Side-chain requirements of a minibinder against an Acidobacteriota four-helix bundle protein

A surface that mixes aromatic rings, positive charges and exposed loop backbone asks a binder to bury nonpolar groups without stranding the polar ones beside them. The target here, a four-helix bundle protein from an Acidobacteriota bacterium, poses this problem to a helical minibinder of 79 residues. All structures and effects on binding are computed predictions, and none is measured.

Target sequence: MARASFWLSHGSMGIKRLDDLVAFKEAVAFKVEVYALVRRSAGADRDFRYRDQLFDAASSVEANIAEGWRRFAAPDMIRFLRYATGSLEEARVRLLDGVDRGYFTREACDGALVHAARCGAATTNLIKSLERFRK

Starting binder: MSEEAKEIEDELFELLRDINERYGDSLPDEINRALVQIVASRADAAVEGGATVEELEALLEDVREIFRYVEELHREEEQ

Here is the predicted structure of the unmutated complex.
């Protein structure tokens, strides 16, 4: 009873919800920008292999962050955050490949790339902080 | 980040490390999650322009309360 009462009395201790985590918010924003960008480009939208590979990479970023967030142990969370970093780099490279293919201007990608950079920074800082914490 | 903020941050992580060294194998899942959430708040503050002294003090107090709670749990188990 005293153990449960402790948490009820002290309220929020930092980030309680996945939706409040900066890395996750930026991953979702990145994904949404990528979806919108592809849908505005007839070339990208009709290139099913390019589109599907880009969408898979972009959605995998947030999925891996969410998996890490559901873990209780720092090493498990770090593992999934590292997977998210890999998916983010893949998605960023494929998005810029769309510029090379003529599907987007570089300027049209700026919004998505800002969210990618913020997501990468947040994920890296979270990994570093968890590494300082883990035993 | 100010010198005061750096000192508080160092104390925060030193205390987090102490908890893990002393009790890490026996921490309830809810305590581990609370510690991870505090670490996430610190990491997020760094991304958003650095943590203020006030934010770091609040996190440090949260960790101190967790430490006291964990020590009480340990004392009850020892009889």
């Amino acid at each position: 009873m005293a153990r449960a009462s402790f948490w009820l009395s002290h309220g929020s201790m930092g980030i309680k919800r996945l939706d409040d985590l900066v890395a996750f918010k930026e991953a979702v924003a990145f994904k949404v920008e990528v979806y919108a960008l592809v849908r505005r480009s007839a070339g990208a939208d009709r290139d099913f292999r390019y589109r599907d590979q880009l969408f898979d990479a972009a959605s995998s970023v947030e999925a891996n962050i969410a998996e890490g967030w559901r873990r209780f142990a720092a090493p498990d969370m770090i593992r999934f955050l590292r997977y998210a970093t890999g998916s983010l780099e893949e998605a960023r490279v494929r998005l810029l490949d769309g510029v090379d293919r003529g599907y987007f201007t570089r300027e049209a990608c700026d919004g998505a790339l800002v969210h990618a950079a913020r997501c990468g920074a947040a994920t890296t800082n979270l990994i570093k902080s968890l590494e300082r914490f883990r035993k | 980040m100010s010198e005061e903020a750096k000192e508080i941050e160092d104390e925060l992580f030193e205390l987090l490390r102490d908890i893990n060294e002393r009790y890490g194998d026996s921490l309830p899942d809810e305590i581990n999650r609370a510690l991870v959430q505090i670490v996430a708040s610190r990491a997020d503050a760094a991304v958003e322009g650095g943590a203020t002294v006030e934010e770091l003090e609040a996190l440090l107090e949260d960790v101190r309360e967790i430490f006291r709670y964990v020590e009480e749990l340990h004392r009850e188990e020892e009889q």

Each mutant is built on and compared with the reference, the best design up to that point. Residues belong to the binder unless marked as the target's.

With p.Ile38Val + p.Ala43Lys, predicted binding is much weaker. In the second helix, Ile38 only grazes target Met13, whereas Ala43 rests against target Asn125 and Leu126. The mutant has no reliable placement. A long, charged lysine may not fit where a methyl group sat, though the edits are not separated.

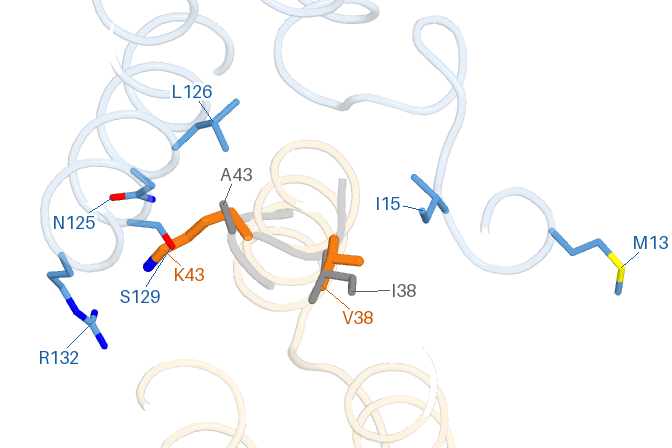
The p.Ile38Val + p.Ala43Lys sites near target Met13, Asn125 and Leu126, with old side chains gray, new ones orange and target residues blue. Each close-up shows one of several predicted models, with close polar atoms joined by dashes; the text counts only contacts that most of the models share.

The edit p.Glu9Leu makes the binder far less likely to bind, by the model, and no dependable complex emerges. Glu9, in the first helix, has no steady target contact, so the contacts do not explain this.

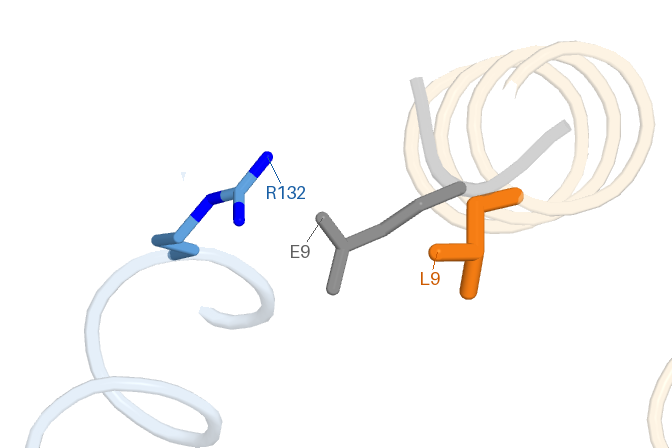
The p.Glu9Leu site with target Arg132.

The pair p.Leu35Glu + p.Ala40Gly is expected to hurt greatly, leaving the binder's position uncertain. Leu35 lies against target Phe133, and Ala40 skims target Leu21, Trp69 and Leu126. Charge beside an aromatic ring and a flexible glycine within the second helix are both plausible costs.

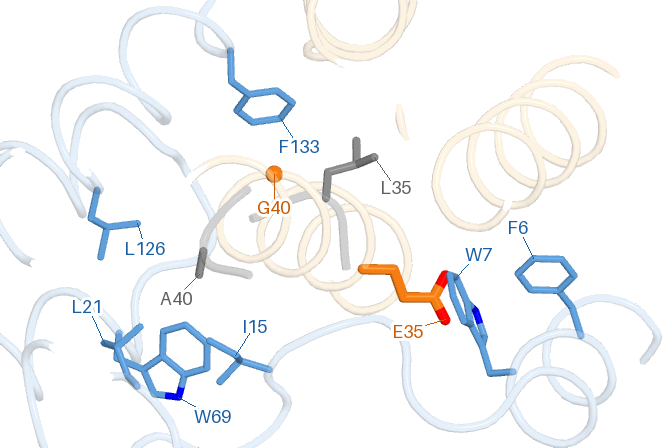
The p.Leu35Glu + p.Ala40Gly sites, overlaid on the reference pose, with target Trp69, Leu126 and Phe133.

For p.Asp44Asn + p.Val47Tyr, predicted binding is weaker. Asn44 keeps the aspartate's hydrogen bond to the backbone of target Val22 but trades target Leu21 for Ile15. In the following loop, Tyr47 retains target Ala122 and adds Val22, Arg118 and Ala121, while leaving Asn125. Elsewhere, Asn20 loses target Phe133. The missing charge or the added hydroxyl could be responsible.

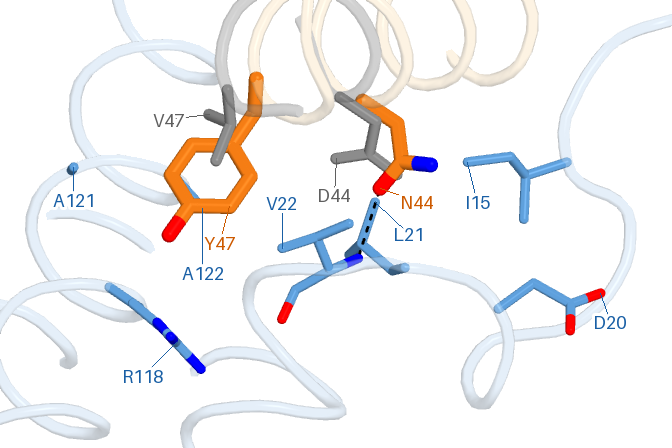
The p.Asp44Asn + p.Val47Tyr sites with target Ile15, Val22, Arg118 and Ala122.

With p.Asp29Pro + p.Val47Phe, predicted binding is stronger, and this mutant becomes the reference. Pro29, like the aspartate, meets target Phe72, and proline often suits the start of a helix. Phe47 keeps the valine's contacts with target Ala122 and Asn125 and extends to Val22 and Ala121. The ring probably covers this largely nonpolar patch better, although either edit may contribute.

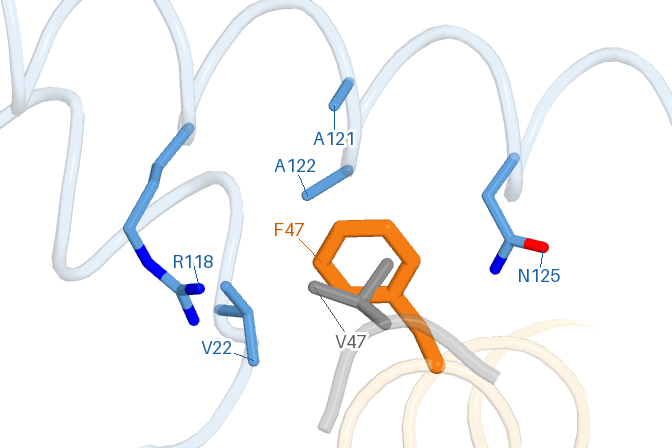
The p.Val47Phe site with target Val22, Ala121, Ala122 and Asn125.

The mutant p.Arg33Trp + p.Asp44Phe is much less likely to bind, by the model, and cannot be placed with confidence. In the reference, Arg33 hydrogen-bonds to the backbone of target Arg70, while Asp44 bonds to the backbone of target Val22 and forms a salt bridge with target Lys16. Bulky rings seem poor substitutes for these polar groups.

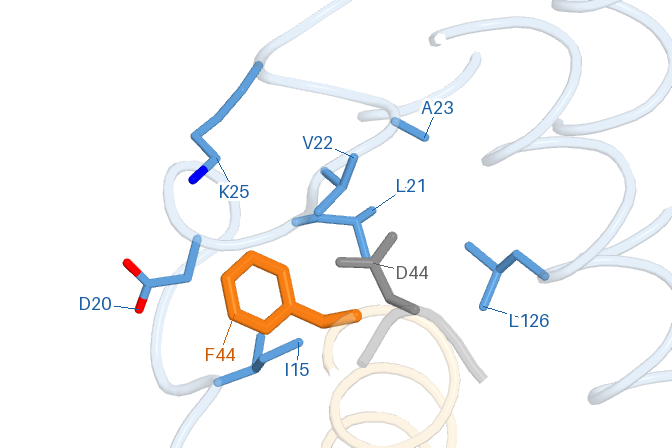
The p.Asp44Phe site with target Leu21, Val22 and Ala23.

Combining p.Leu16Trp + p.Asp44Ile + p.Tyr69Gln is expected to hurt severely, with no trustworthy pose. Leu16 in the first helix contacts target Phe133, and Tyr69 in the third contacts target Ala4. Isoleucine cannot supply the salt bridge or side-chain hydrogen bonding of Asp44, but any of the edits could be at fault.

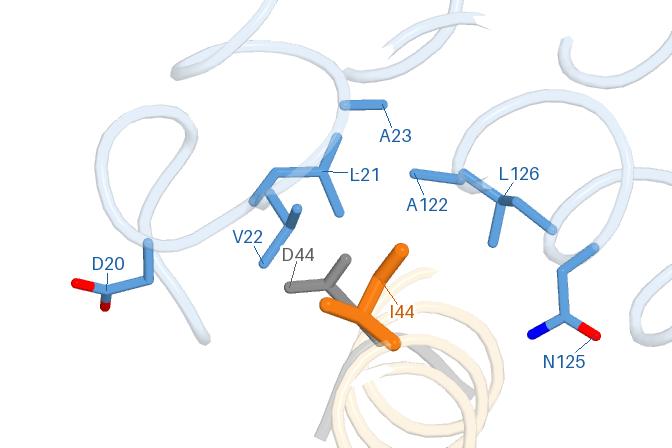
The p.Asp44Ile site with target Asp20, Leu21 and Val22.

The edit p.Arg17Gln is expected to help and is carried forward. Arg17, in the first helix, lies on target Phe133, whereas Gln17 has no persistent partner. Elsewhere, Asn32 gains a hydrogen bond to the backbone of target Phe72, and Arg42 gains one to target Ser129. Removing positive charge near target Arg132 and Lys135 may let the binder settle better.

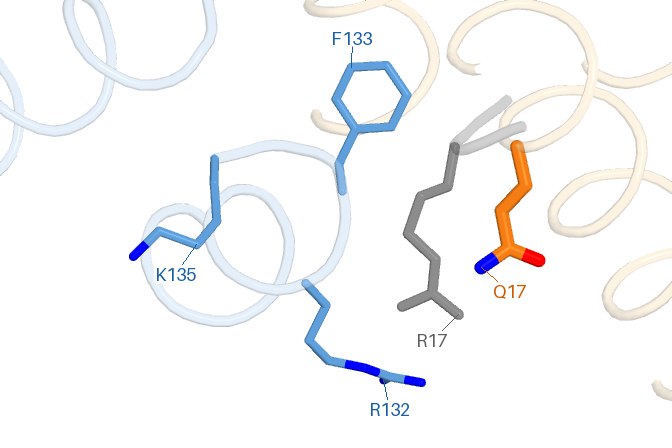
The p.Arg17Gln site with target Arg132, Phe133 and Lys135.

Predicted binding is stronger with p.Glu9Met + p.Asn20Gln + p.Glu48Leu, which becomes the reference. The longer Gln20 gives up a hydrogen bond to the backbone of target Phe133 but lies against both that residue and target Lys135. Met9 makes no steady contact, and Leu48 loses the glutamate's contact with target Val22 and salt bridge to target Lys16. The gain cannot be assigned to one edit, but Met9 shows that position 9 need not be acidic.

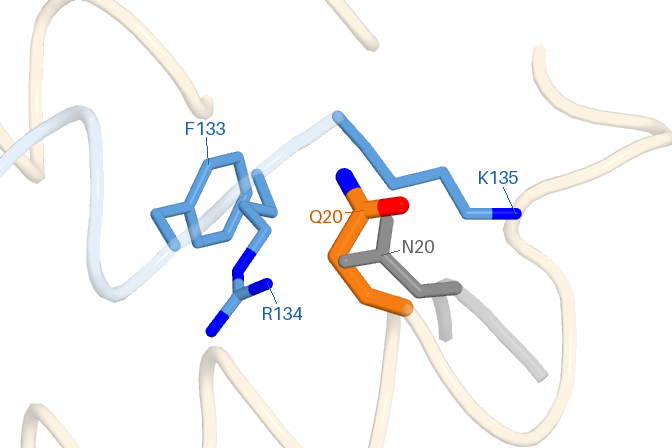
The p.Asn20Gln site with target Phe133, Arg134 and Lys135.

The set p.Arg33Gln + p.Ala43Ser + p.Asp62Gln is far less likely to bind, by the model. The binder shifts. Gln33 keeps the bond to the backbone of target Arg70 but loses target Arg71, and Ser43 lacks the alanine's backbone hydrogen bond to target Asn125. In the third helix, Asp62 bonds to the backbone of target Met13, Gly14 and Ile15, whereas Gln62 merely brushes target Trp7. These losses may compound one another.

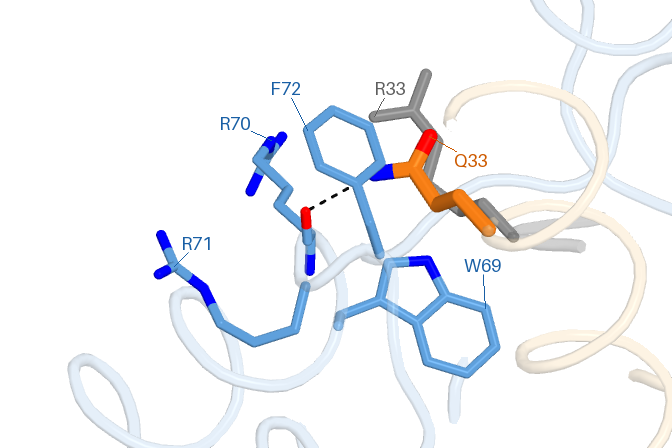
The p.Arg33Gln site with target Arg70, Arg71 and Phe72.

With p.Leu73Val, predicted binding is essentially unchanged, and the reference stays. The shorter side chain, late in the third helix, no longer reaches target Arg3, suggesting that this contact matters little.

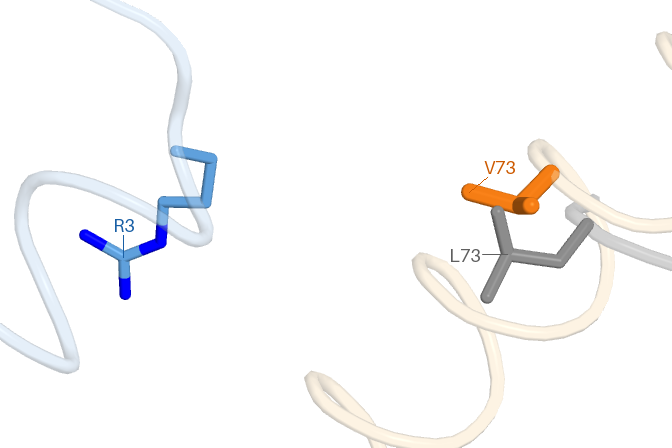
The p.Leu73Val site with target Arg3.

The edit p.Ala58Gly is expected neither to help nor to hurt appreciably, and is not kept. Ala58 in the third helix rests on target Met13, while glycine only skims target Met13 and Gly14. The methyl group appears dispensable.

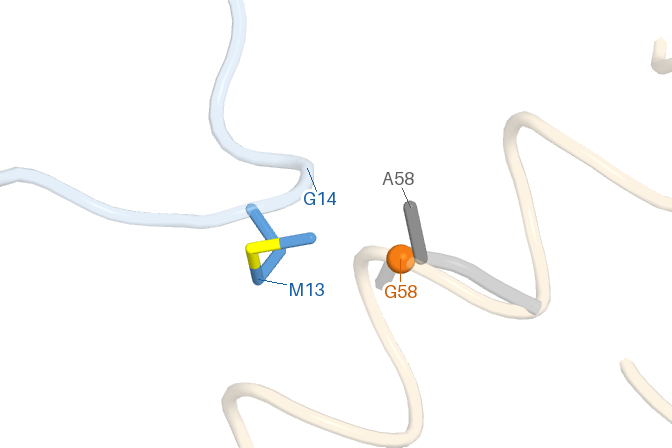
The p.Ala58Gly site with target Met13 and Gly14.

Predicted binding is weaker for p.Asn32Lys + p.Ala34Arg + p.Ile66Val. Lys32 loses the hydrogen bond to the backbone of target Phe72. Arg34 stays on target Trp7 and adds target Ile15, while the smaller Val66 also stays on target Trp7. The lost bond, thinner packing or extra positive charge facing a basic surface could each explain the decline.

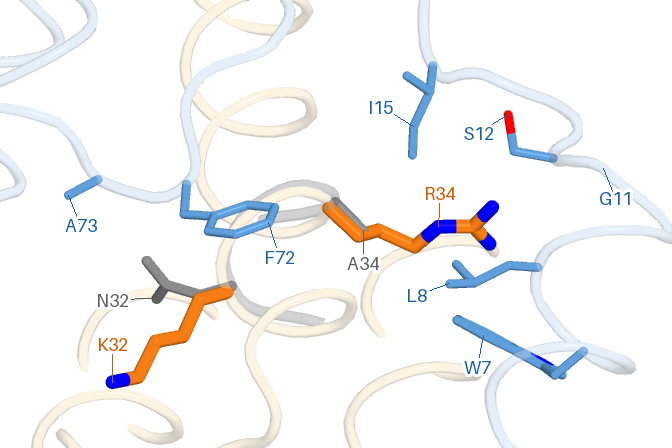
The p.Asn32Lys + p.Ala34Arg sites with target Trp7, Ile15 and Phe72.

The mutant p.Glu55Tyr + p.Asp62Gln is about as likely to bind as the reference, by the model, and does not replace it. In the third helix, Tyr55 exchanges a salt bridge with target Lys16 for packing on target Met13, Gly14 and Lys16 and a bond to the backbone of target Gly14. Of the aspartate's bonds, Gln62 retains only that to target Ile15. The tyrosine may offset this loss, or Asp62 may matter less than its contacts suggest.

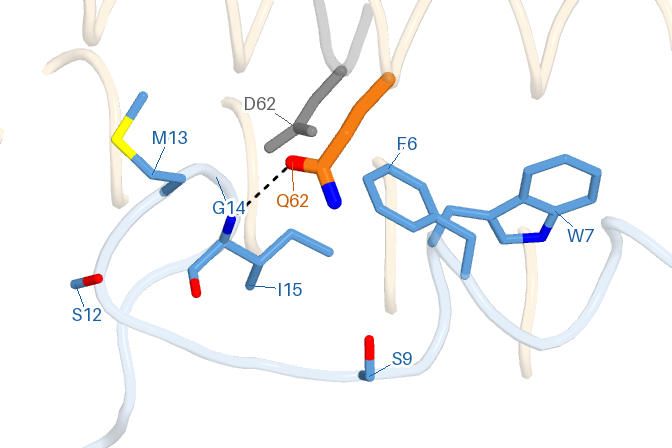
The p.Asp62Gln site with target Met13, Gly14 and Ile15.

Together, p.Ala43Ser + p.Ile66Val are expected to hurt considerably. Ser43 keeps the backbone bond to target Asn125 and adds hydrogen bonds to target Asn125 and Ser129, and Val66 still meets target Trp7. These contacts do not explain the drop. A hydroxyl may be costly to bury here, but both edits also occur in earlier mutants that fare worse, so neither is singled out.

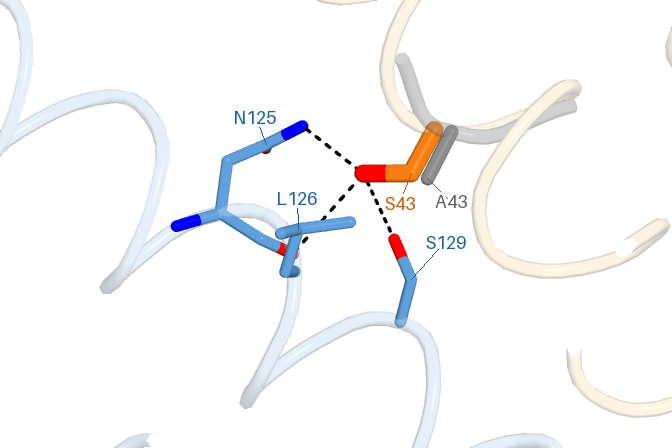
The p.Ala43Ser site with target Asn125, Leu126 and Ser129.

With p.Glu76Arg, predicted binding stays about level, and the edit is not adopted. Reversing the charge near the end of the third helix removes a salt bridge with target Arg3, a peripheral pairing that is apparently worth little.

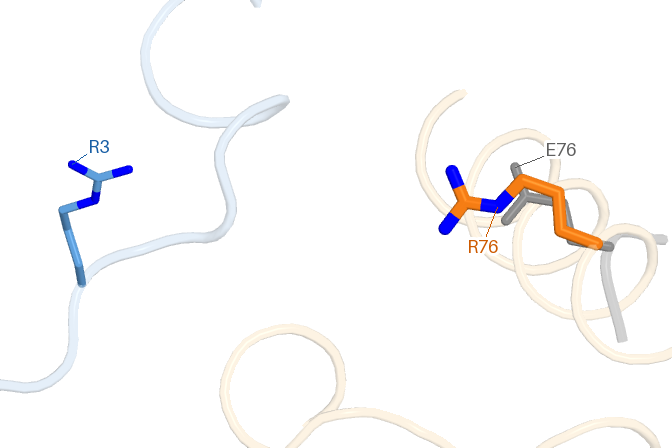
The p.Glu76Arg site with target Arg3.

The edit p.Val36Ile leaves the binder about equally likely to bind, by the model, so valine remains. Ile36 keeps the second helix against target Ala73, Ala74 and Met77 and also reaches target Phe133. There seems to be room for the extra carbon but no clear reward.

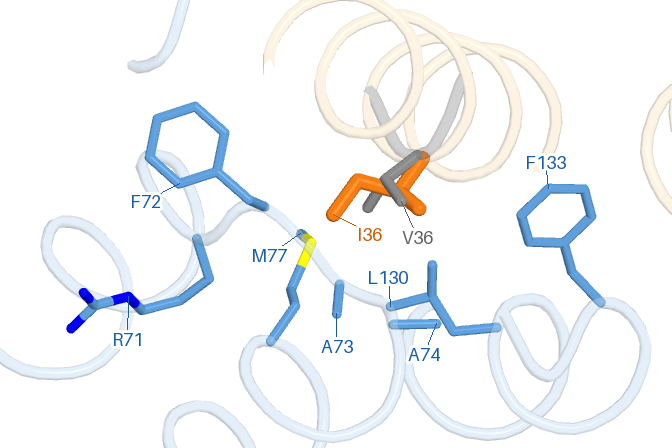
The p.Val36Ile site with target Ala73, Ala74, Met77 and Phe133.

For p.Gly24Asp + p.Arg33Met + p.Leu73Tyr, predicted binding is much weaker. Loop position 24 has no steady contact before or after, and Tyr73 leaves target Arg3 to graze target Met1. Met33 remains on target Arg70 and Phe72 but loses target Arg71 and the backbone hydrogen bond. That loss is a plausible cause, as is replacing a loop glycine.

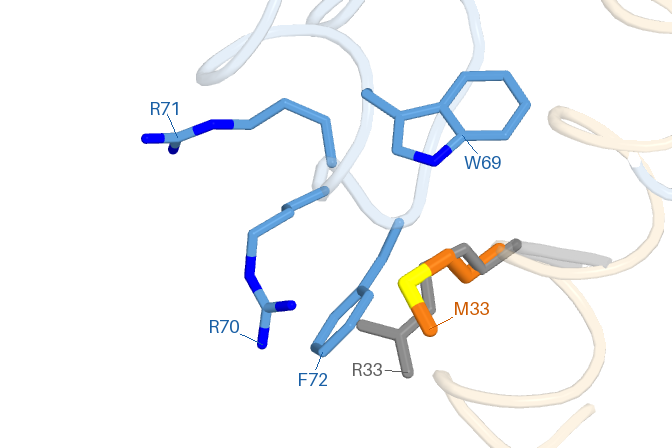
The p.Arg33Met site with target Arg70, Arg71 and Phe72.

The best design overall carries p.Glu9Met + p.Arg17Gln + p.Asn20Gln + p.Asp29Pro + p.Val47Phe + p.Glu48Leu. Its interface is modelled with confidence, and its predicted binding is much stronger than that of the starting binder.

Final binder: MSEEAKEIMDELFELLQDIQERYGDSLPPEINRALVQIVASRADAAFLGGATVEELEALLEDVREIFRYVEELHREEEQ

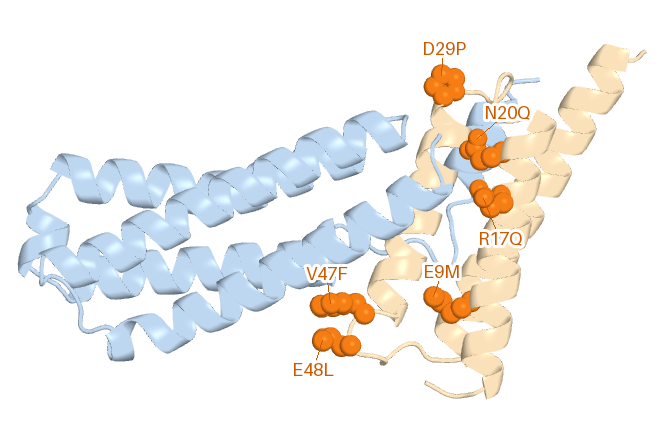
The whole final complex, with the target pale blue, the binder pale orange and side chains that differ from the start as orange spheres.

The predictions favor an interface centered on the second helix and its following loop. Nonpolar side chains cover the target's hydrophobic patches: Pro29 on target Phe72, valine or isoleucine at 36 on target Met77, Leu16 and Val39 on target Phe133, Phe47 on target Val22, Ala121 and Ala122, and Ile66 on target Trp7. Polar side chains meet exposed backbone: Asn32 at target Phe72, Arg33 at target Arg70, Asp44 at target Val22, and Asp62 along target Met13 to Ile15, where glutamine is tolerated alongside Tyr55. Near target Phe133, neutral glutamine is favored over arginine at 17, and Gln20 fits beside it.

The predictions argue for keeping Arg33, the small Ala43 and the acidic Asp44, since every mutant replacing one fares worse, although none is changed alone. They also caution against leucine at 9 and, less directly, against charge at 35 or positive charge at 32 and 34. Positions 58, 73 and 76 appear forgiving, and extra contacts do not by themselves make predicted binding stronger.